# Design review: a 69-residue minibinder against an alpha/beta hydrolase

The target is an alpha/beta hydrolase from Deferribacter, possibly a single domain of the full protein. It belongs to a large family of enzymes that share one fold.

Target sequence: MKSLAKTVIFSHGKEGTPDGKKIKVLSGVAKSIGWECVSLDYRGIYDPEERVEKLKSFISSIDYEHLVLVGSSMGGYVSLSVAEHFKTNGLFLLAPAIGMKNLEYKNKYIYPENTCIEIVHGLKDNIVPVDNIIFYSKRFGVTLHLLDDGHRLLSSIDYISKLFKLFLEKIDER

Starting design: DDDDRELVRRLRRFLDDYRRSNGDDSRAERALRRLAAILARYGPEIEVRLFKDRDDFPRFIITLRFPRD

Predicted complex (target, then binder):
Amino acid sequence: MKSLAKTVIFSHGKEGTPDGKKIKVLSGVAKSIGWECVSLDYRGIYDPEERVEKLKSFISSIDYEHLVLVGSSMGGYVSLSVAEHFKTNGLFLLAPAIGMKNLEYKNKYIYPENTCIEIVHGLKDNIVPVDNIIFYSKRFGVTLHLLDDGHRLLSSIDYISKLFKLFLEKIDER
Amino acid sequence: DDDDRELVRRLRRFLDDYRRSNGDDSRAERALRRLAAILARYGPEIEVRLFKDRDDFPRFIITLRFPRD
Repeated sequence: MKSLAKTVIFSHGKEGTPDGKKIKVLSGVAKSIGWECVSLDYRGIYDPEERVEKLKSFISSIDYEHLVLVGSSMGGYVSLSVAEHFKTNGLFLLAPAIGMKNLEYKNKYIYPENTCIEIVHGLKDNIVPVDNIIFYSKRFGVTLHLLDDGHRLLSSIDYISKLFKLFLEKIDER
Repeated sequence: DDDDRELVRRLRRFLDDYRRSNGDDSRAERALRRLAAILARYGPEIEVRLFKDRDDFPRFIITLRFPRD
């Protein structure tokens, strides 16, 4: 088992892949400043709670000093859920599935204490209501980046990568 | 809750106005100033930036930094 002193773990959305465009761009940024990157493959697992168990099992199998979780949509929910169970320095969440009314999401508002959280969300998102994200961010004092974009956040990925780099540098300084 | 819905309505209206301006900087600036005045009622620090995406299309980002206790 390899020791990963600074680790970023990516969790893709329900219909995503472990090597999608957002993950490729953001992992490139993380690697450029000394973070190891892992992108888990959740294809074939459609239950969010099963994805939570997969991520928990992976984190239990590694050694790390600093951990950042990056999650998109369902992967954002998964990252939030897992951060309650492991020392997690940061969460960088892309259109996270927060406050969802569908029964497949067991918990609506998860807030892992002692974790630095930033959220990026599209104003045109037609999957995860923006008001869920504003409510969450206001309630828990979370920094929220609202973009002129949709659920996938692909139009602004270069700017999002700059935000992500600053986020990781902030974690490094702590 | 009612404040959160009003915030969403104002942000969506801003997006509609911005799209109708087709990236006209003077119309976008006026809409952003109006939006900032509305957002100030909710108490966060607000930062707004305009930028161009990879296709040179005008975009914006609004960063809300809510106070932490």

Nothing here has been measured in a lab: the structures are computed, and each effect is called from how a structure prediction model rates the interface.

The starting design has two helices followed by two strands. Strand 2 is modelled edge to edge with a target strand, where binder I62 and L64 pair backbone to backbone with target L146 and L144. On the same strand, binder F60 rests against target L123 and D148, I61 against H145, L147 and Y159, and T63 hydrogen-bonds to H145. Helix 1 lies across a greasy patch of the target, with L7 and V8 on I134 and L11 on L123. Strand 1 adds F51, which sits against L147, S156 and Y159.

Charge frames this core. Binder R19 and R54 form salt bridges with target D148 and D158, though each also sits near a target lysine. Just past strand 2, binder F66 covers target S137, K138 and G141.

Each candidate below is compared with the incumbent, the best design so far.

## 1. Candidate R49F

R49 is on strand 1 of the binder, at the rim of the interface, where it only grazes target Y159. The substitution swaps a long, charged side chain for a flat aromatic one.

The candidate is level with the incumbent in the prediction, so the starting design stays. F49 finds no lasting partner on the target, and nearby contacts thin out: F51 loses L147 and R54 loses its packing on D158. Perhaps little changes because R49 contributed little to begin with.

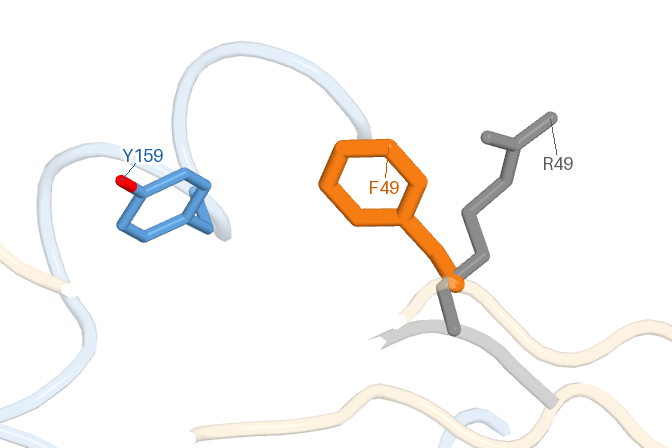
R49F in close-up, with the old side chain in gray, the new one in orange and target Y159 in blue. Here and below, any dashes link polar atoms that lie close in one sampled model; the description keeps to bonds found in a majority of the models.

## 2. Candidate I62R

I62 sits mid-strand in the binder and pairs with target L146 through its backbone. The substitution puts a long, positively charged side chain where a greasy one was.

This candidate comes out far behind in the prediction, and the incumbent stands. The model no longer settles on a reliable placement for the binder, so no new contacts can be read. The backbone pairing does not depend directly on the side chain, so the likelier problem is a bulky charge upsetting the strand itself.

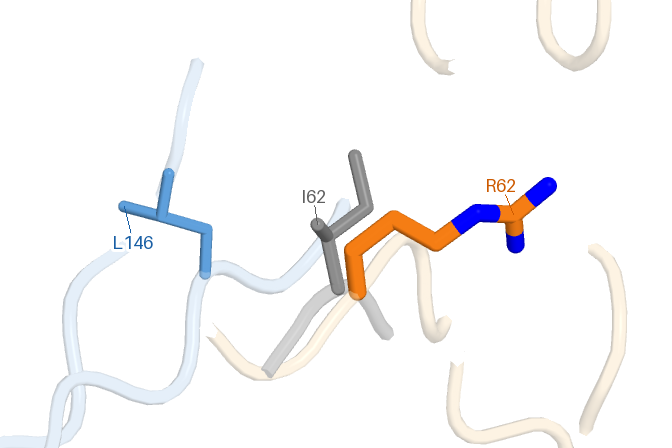
I62R in close-up, with target L146.

## 3. Candidate F51V

F51, on strand 1, lies against target L147, S156 and Y159. Valine is also greasy, but much smaller and not aromatic.

The candidate comes out behind, and the incumbent is kept. V51 still reaches Y159 but loses L147 and S156. Binder R59 picks up contact with Y159, while R54 loses its salt bridge with target D158. Valine is probably too small to fill the space that phenylalanine covers.

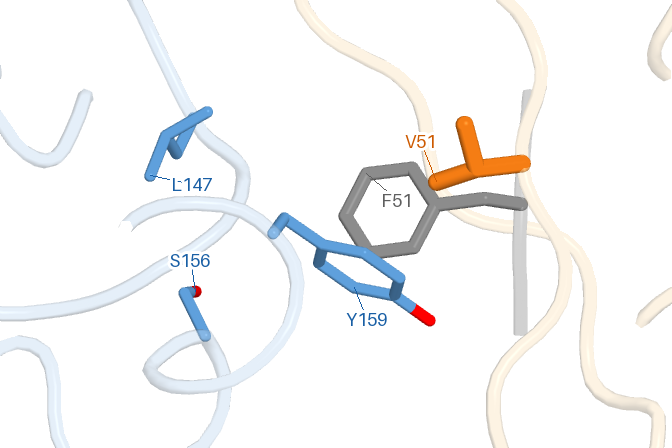
F51V in close-up, with target L147, S156 and Y159.

## 4. Candidate L64I

L64, near the end of strand 2, pairs with target L144 through its backbone and rests its side chain on the same residue. Isoleucine has the same size and greasiness in a different shape.

The prediction separates the two designs by next to nothing, so the incumbent remains. The backbone pairing survives and the side chain's hold on L144 does not, but binder F66 now leans on L144 instead. That replacement may be why the swap costs nothing here.

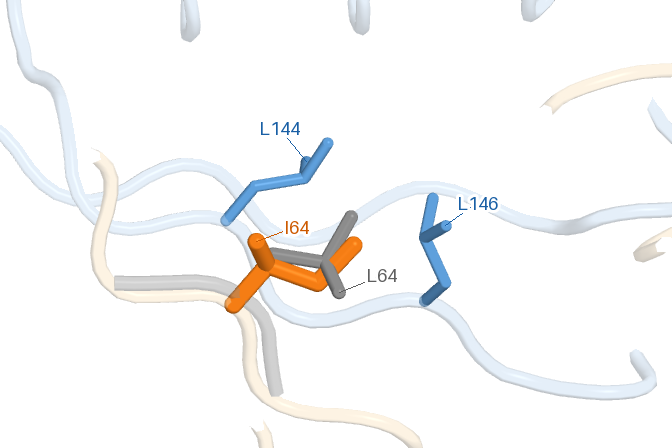
L64I in close-up, with target L144 and L146.

## 5. Candidate R54K

R54 is in the loop between the strands. It forms a salt bridge with target D158 and lies close to target K21, a like charge. Lysine keeps the positive charge on a slimmer side chain.

Again the result is a tie, and the incumbent holds. K54 makes no salt bridge and only brushes K21. Keeping a positive charge near D158 may be enough, even without a formed pair.

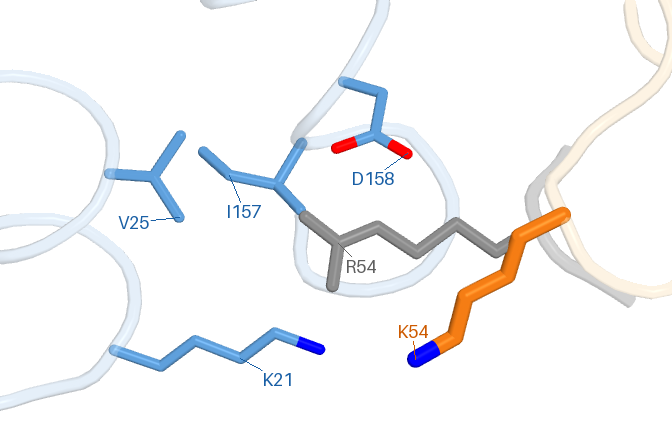
R54K in close-up, with target K21, V25, I157 and D158.

## 6. Candidate D4N

D4 is at the start of helix 1, lightly touching target I134, F135 and K138. Asparagine is almost the same size but carries no charge.

The two designs are evenly matched in the prediction, and nothing is carried forward. N4 rests more firmly on I134. It is still polar, though, which may limit what it gains from a greasy neighbour.

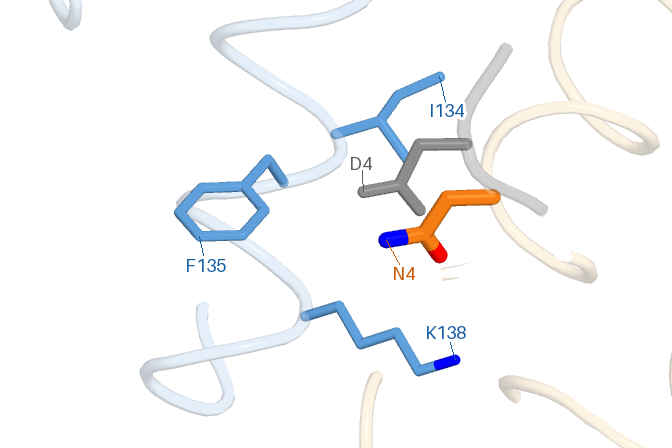
D4N in close-up, with target I134, F135 and K138.

## 7. Candidate Y18F

Y18, toward the end of helix 1, just touches target D148. The substitution removes only the hydroxyl group and leaves the aromatic ring.

The candidate comes out ahead in the prediction, so Y18F is carried forward in the new incumbent. F18 touches D148 as lightly as before. The changes are elsewhere: binder L11 gains target L146, R65 gains T143, and F51 loses L147. Contacts at position 18 don't account for the gain; losing a polar group may help indirectly.

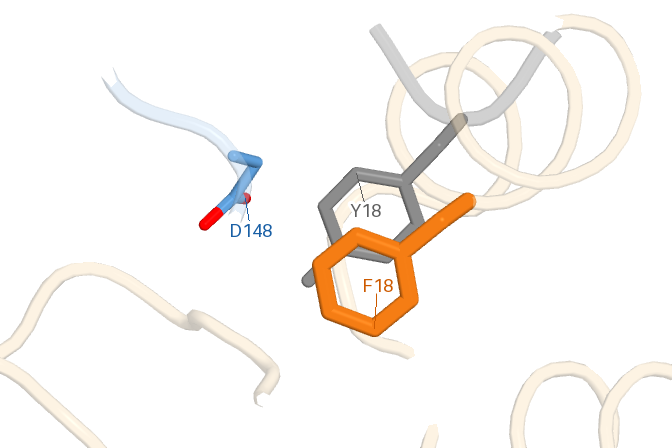
Y18F in close-up, with target D148.

## 8. Candidate D4V

In the Y18F design, D4 forms a salt bridge with target K138. This substitution trades that charge for a small, greasy side chain.

The candidate comes out far ahead, and D4V joins Y18F in the incumbent. V4 settles against target D131, I134 and F135, while binder F51 regains L147 and L64 reaches L146. The likely reason is that a greasy side chain suits I134 and F135 better than an acid does, by more than the lost salt bridge was worth.

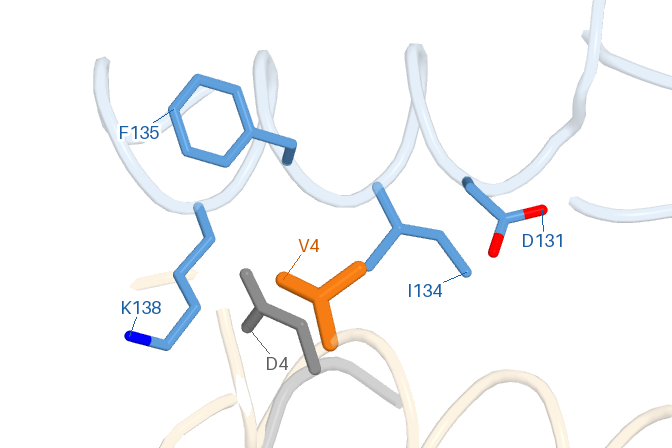
D4V in close-up, with target D131, I134, F135 and K138.

## 9. Candidate L64I

The substitution from candidate 4 returns against a different incumbent. L64 now touches target L146 as well as L144, and still pairs with L144 through its backbone.

This time the candidate comes out far behind, and the incumbent is unchanged. I64 keeps the backbone pairing but loses both side-chain contacts. F66 moves onto L144 as before, yet binder L11 also lets go of L146. The swap probably costs more here because leucine had gained a contact on L146 that isoleucine does not make.

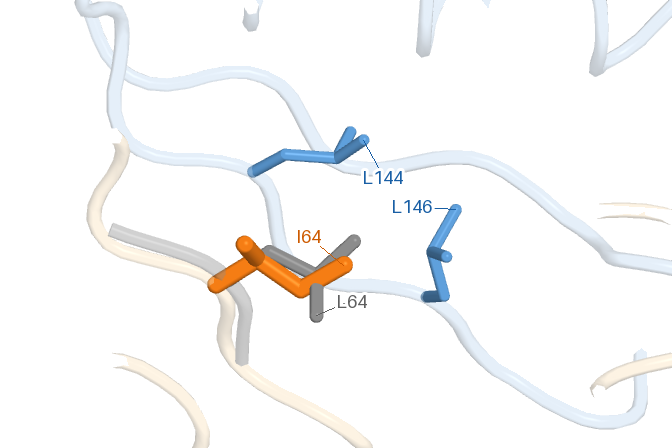
L64I in close-up on the later incumbent, with target L144 and L146.

## 10. Candidate R49Y

R49 still only skims target Y159. Tyrosine offers an aromatic ring, like the phenylalanine of candidate 1, plus a hydroxyl.

The candidate comes out behind in the prediction, leaving the incumbent in place. Y49 does press against Y159, but binder F51 loses both L147 and Y159, and R54 loses its packing on D158. The new ring may gain its contact at the expense of F51.

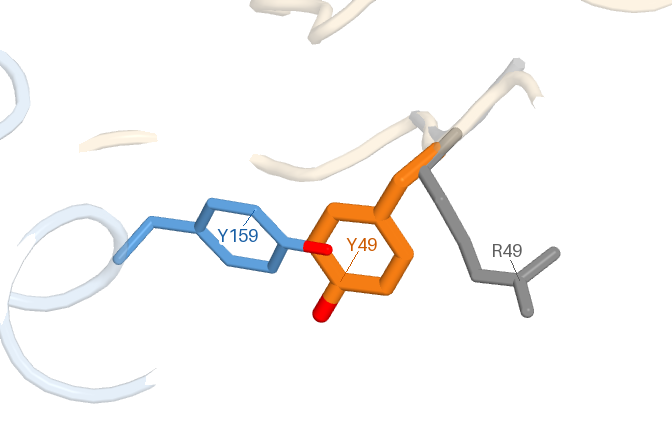
R49Y in close-up, with target Y159.

## 11. Candidate V8A

V8, on helix 1, lies against target V130 and D131. Alanine trims it to a single methyl group.

The outcome is a draw, and V8 stays. A8 has only light contact with V130, D131 and I134, while binder L7 now rests on I134. That shift may offset the smaller side chain.

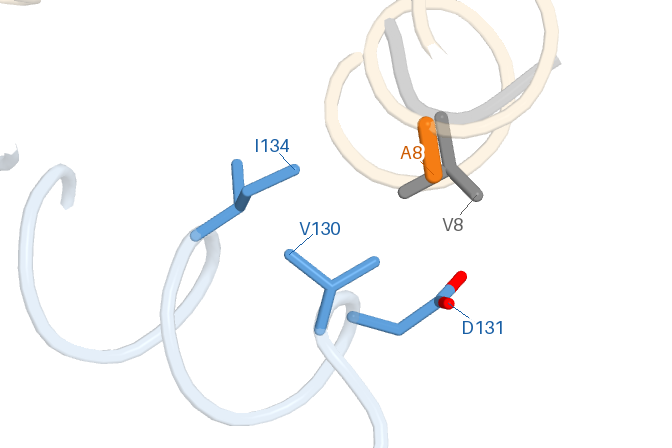
V8A in close-up, with target V130, D131 and I134.

## 12. Candidate P67H

P67 is in the tail after strand 2 and lightly touches target G141. Histidine replaces a rigid ring with a polar, aromatic one.

The prediction hardly distinguishes the pair, so the incumbent carries on. H67 touches G141 no more than proline did. Next door, binder R68 gains a salt bridge with target E113 and packing on F140, but these extra contacts bring no predicted gain, and the model gives no clear reason why.

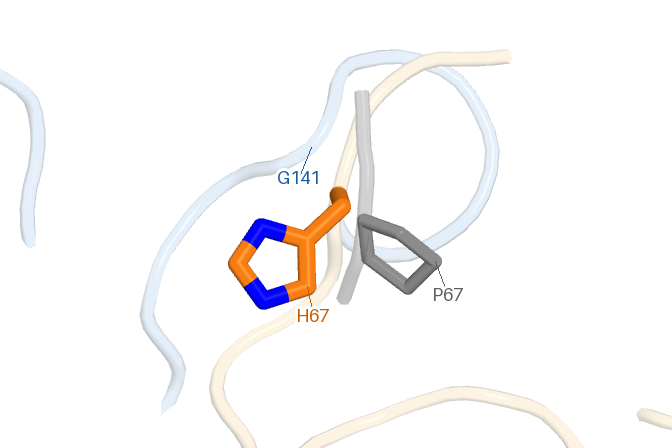
P67H in close-up, with target G141.

## 13. Candidate F66V

F66, just past strand 2, covers target S137, K138 and G141. Valine stays greasy but gives up the ring and much of the bulk.

The candidate comes out far behind, and the incumbent is retained. V66 holds on to G141 alone. Losses also appear at a distance: L11 from L146, F51 from L147, and R54's packing on D158. Valine is probably too small to cover this surface.

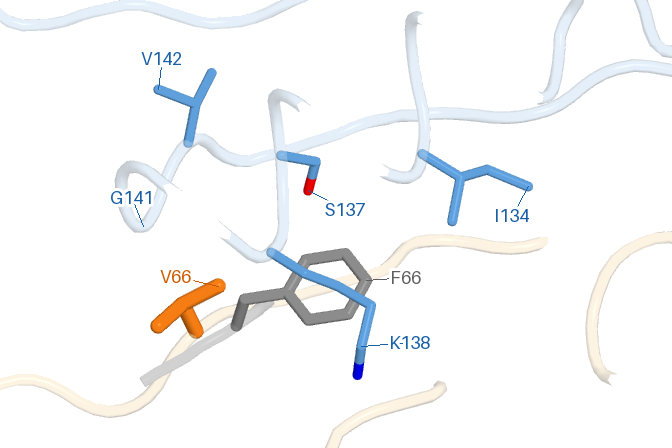
F66V in close-up, with target I134, S137, K138, G141 and V142.

## 14. Candidate L7H

L7, on helix 1, has only a light touch on target I134 in the incumbent. Histidine is polar where leucine is greasy.

Despite that slim contact, the candidate comes out far behind and is dropped. H7 meets nothing lasting on the target. V4 loses I134 and F135, V8 loses V130, and binder R27 and I38 make new contacts with K124 and I134, so the helices appear to sit differently. A polar group may fit poorly in this greasy stretch of helix.

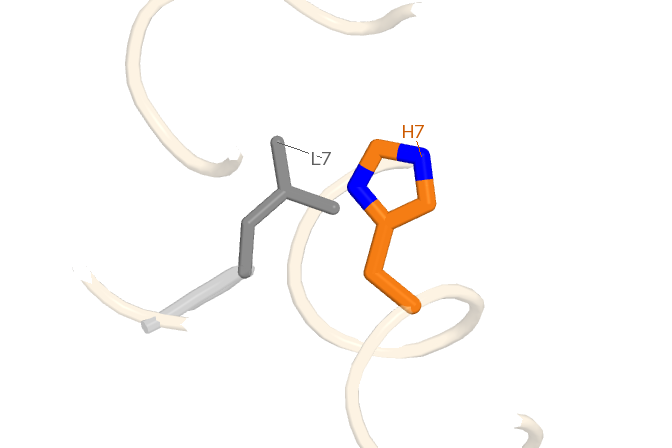
L7H in close-up, with the old binder laid onto the new pose and no target residue near enough to draw.

## 15. Candidate R54P

R54 again forms its salt bridge with target D158 and packs against it. Proline has no charge and a short, rigid ring.

The candidate comes out behind, so arginine stays. P54 has no lasting contact with the target, and F51 loses L147. Lysine held level here earlier, on the starting design, which suggests that the positive charge matters more than the exact salt bridge.

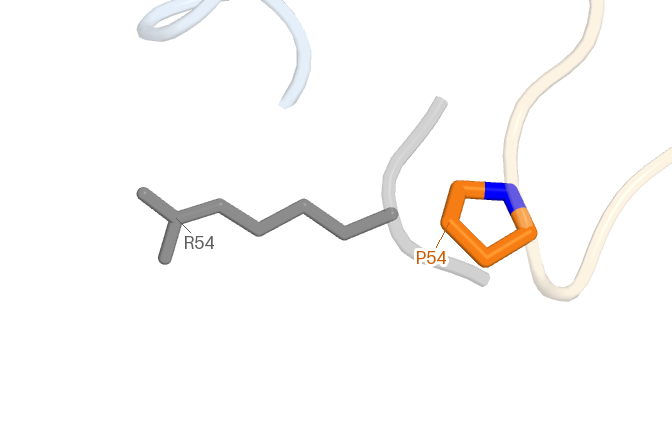
R54P in close-up, with the old binder laid onto the new pose and no target residue near enough to draw.

## 16. Candidate F60L

F60, on strand 2, rests on target L123 and D148. Leucine is greasy too, but smaller and without a ring.

The candidate comes out far behind, and the incumbent remains. L60 pairs with D148 through its backbone but loses the side-chain packing. Binder L11 loses L146, R12 its salt bridge with D131, and F51 its contact with L147, while L7 gains I134. The lost size and aromatic surface are the likeliest cause.

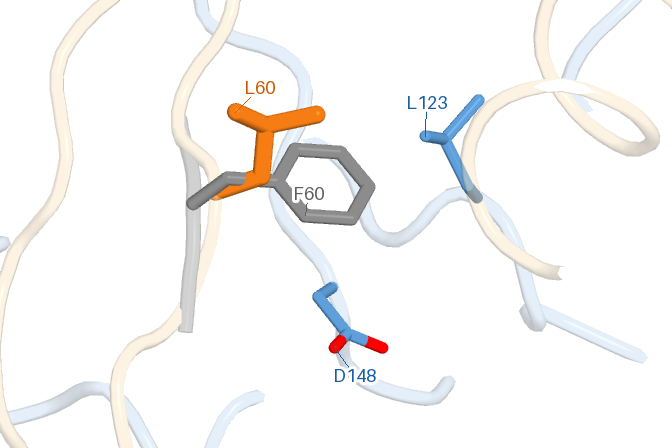
F60L in close-up, with target L123 and D148.

## 17. Candidate L64M

L64 is back under test, with its backbone pairing to target L144 and its side chain on L144 and L146. Methionine is also greasy, but longer and unbranched.

The candidate comes out ahead in the prediction, and L64M joins Y18F and D4V in the incumbent. M64 keeps the backbone pairing and the contact with L146, letting go only of the packing on L144. Binder R59 adds a hydrogen bond to target S155. Methionine's length may help it stay on L146, the contact isoleucine lacked.

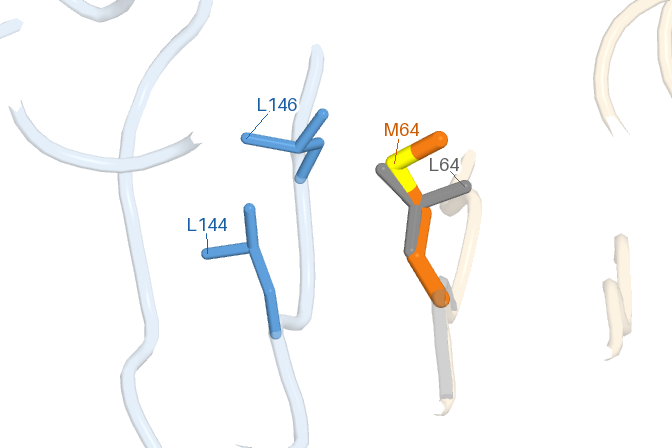
L64M in close-up, with target L144 and L146.

## 18. Candidate F60Y

F60 rests on target L123 and D148 and now also pairs with D148 through its backbone. Tyrosine keeps the ring and adds a hydroxyl.

The candidate comes out far behind, and F60 stays. Y60 still rests on L123 and D148, but the backbone pairing is gone and L11 loses L146. With the ring kept, the added polar group is the likely culprit.

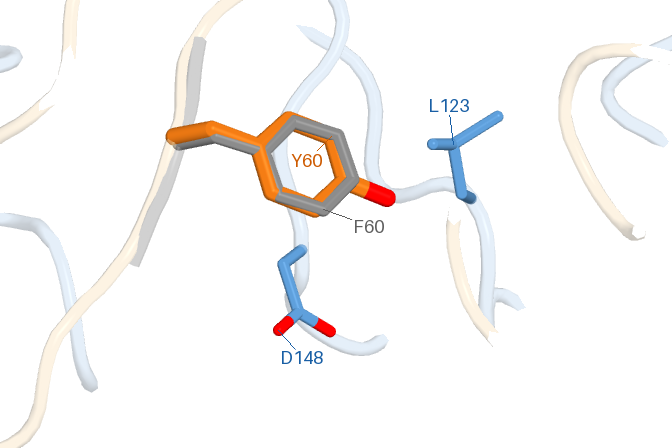
F60Y in close-up, with target L123 and D148.

## The overall best

The best design carries Y18F, D4V and L64M, and comes out far ahead of the starting design in the prediction.

Final design: DDDVRELVRRLRRFLDDFRRSNGDDSRAERALRRLAAILARYGPEIEVRLFKDRDDFPRFIITMRFPRD

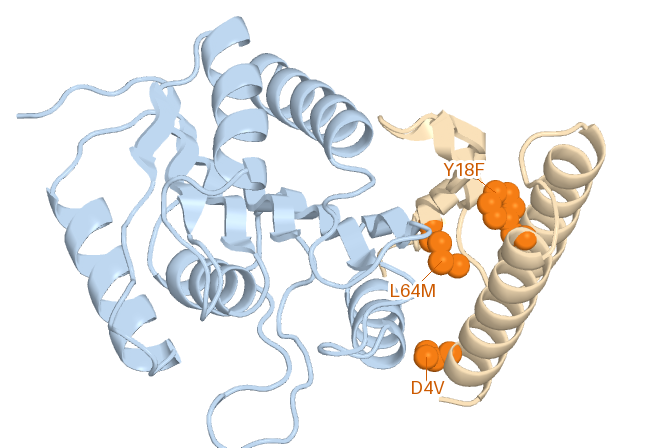
The whole final complex, with the target in pale blue, the binder in pale orange and the side chains that differ from the start as orange spheres.

## What this target wants from a binder

The predictions favor a greasy core with charge at its edges. At the start of helix 1, position 4 does best with a small greasy side chain against target I134 and F135. Position 7 should stay greasy, while position 8 tolerates trimming to alanine.

On the strands, keep phenylalanine at 51, 60 and 66. Smaller greasy side chains fall behind at all three, and at 60 even an added hydroxyl is costly. Position 64 favors a long, unbranched greasy side chain that reaches L146; isoleucine's cost depended on the rest of the design. Avoid a charge at position 62, mid-strand.

At position 54, keep a positive charge near target D158 and avoid proline. Position 49 has gained nothing from aromatic rings, and histidine at 67 changes little. Phenylalanine is preferred to tyrosine at 18, for reasons the contacts leave open.

Binder L11, R59, I61 and T63 also make contacts in the final model, but none was varied, so their importance is still untested.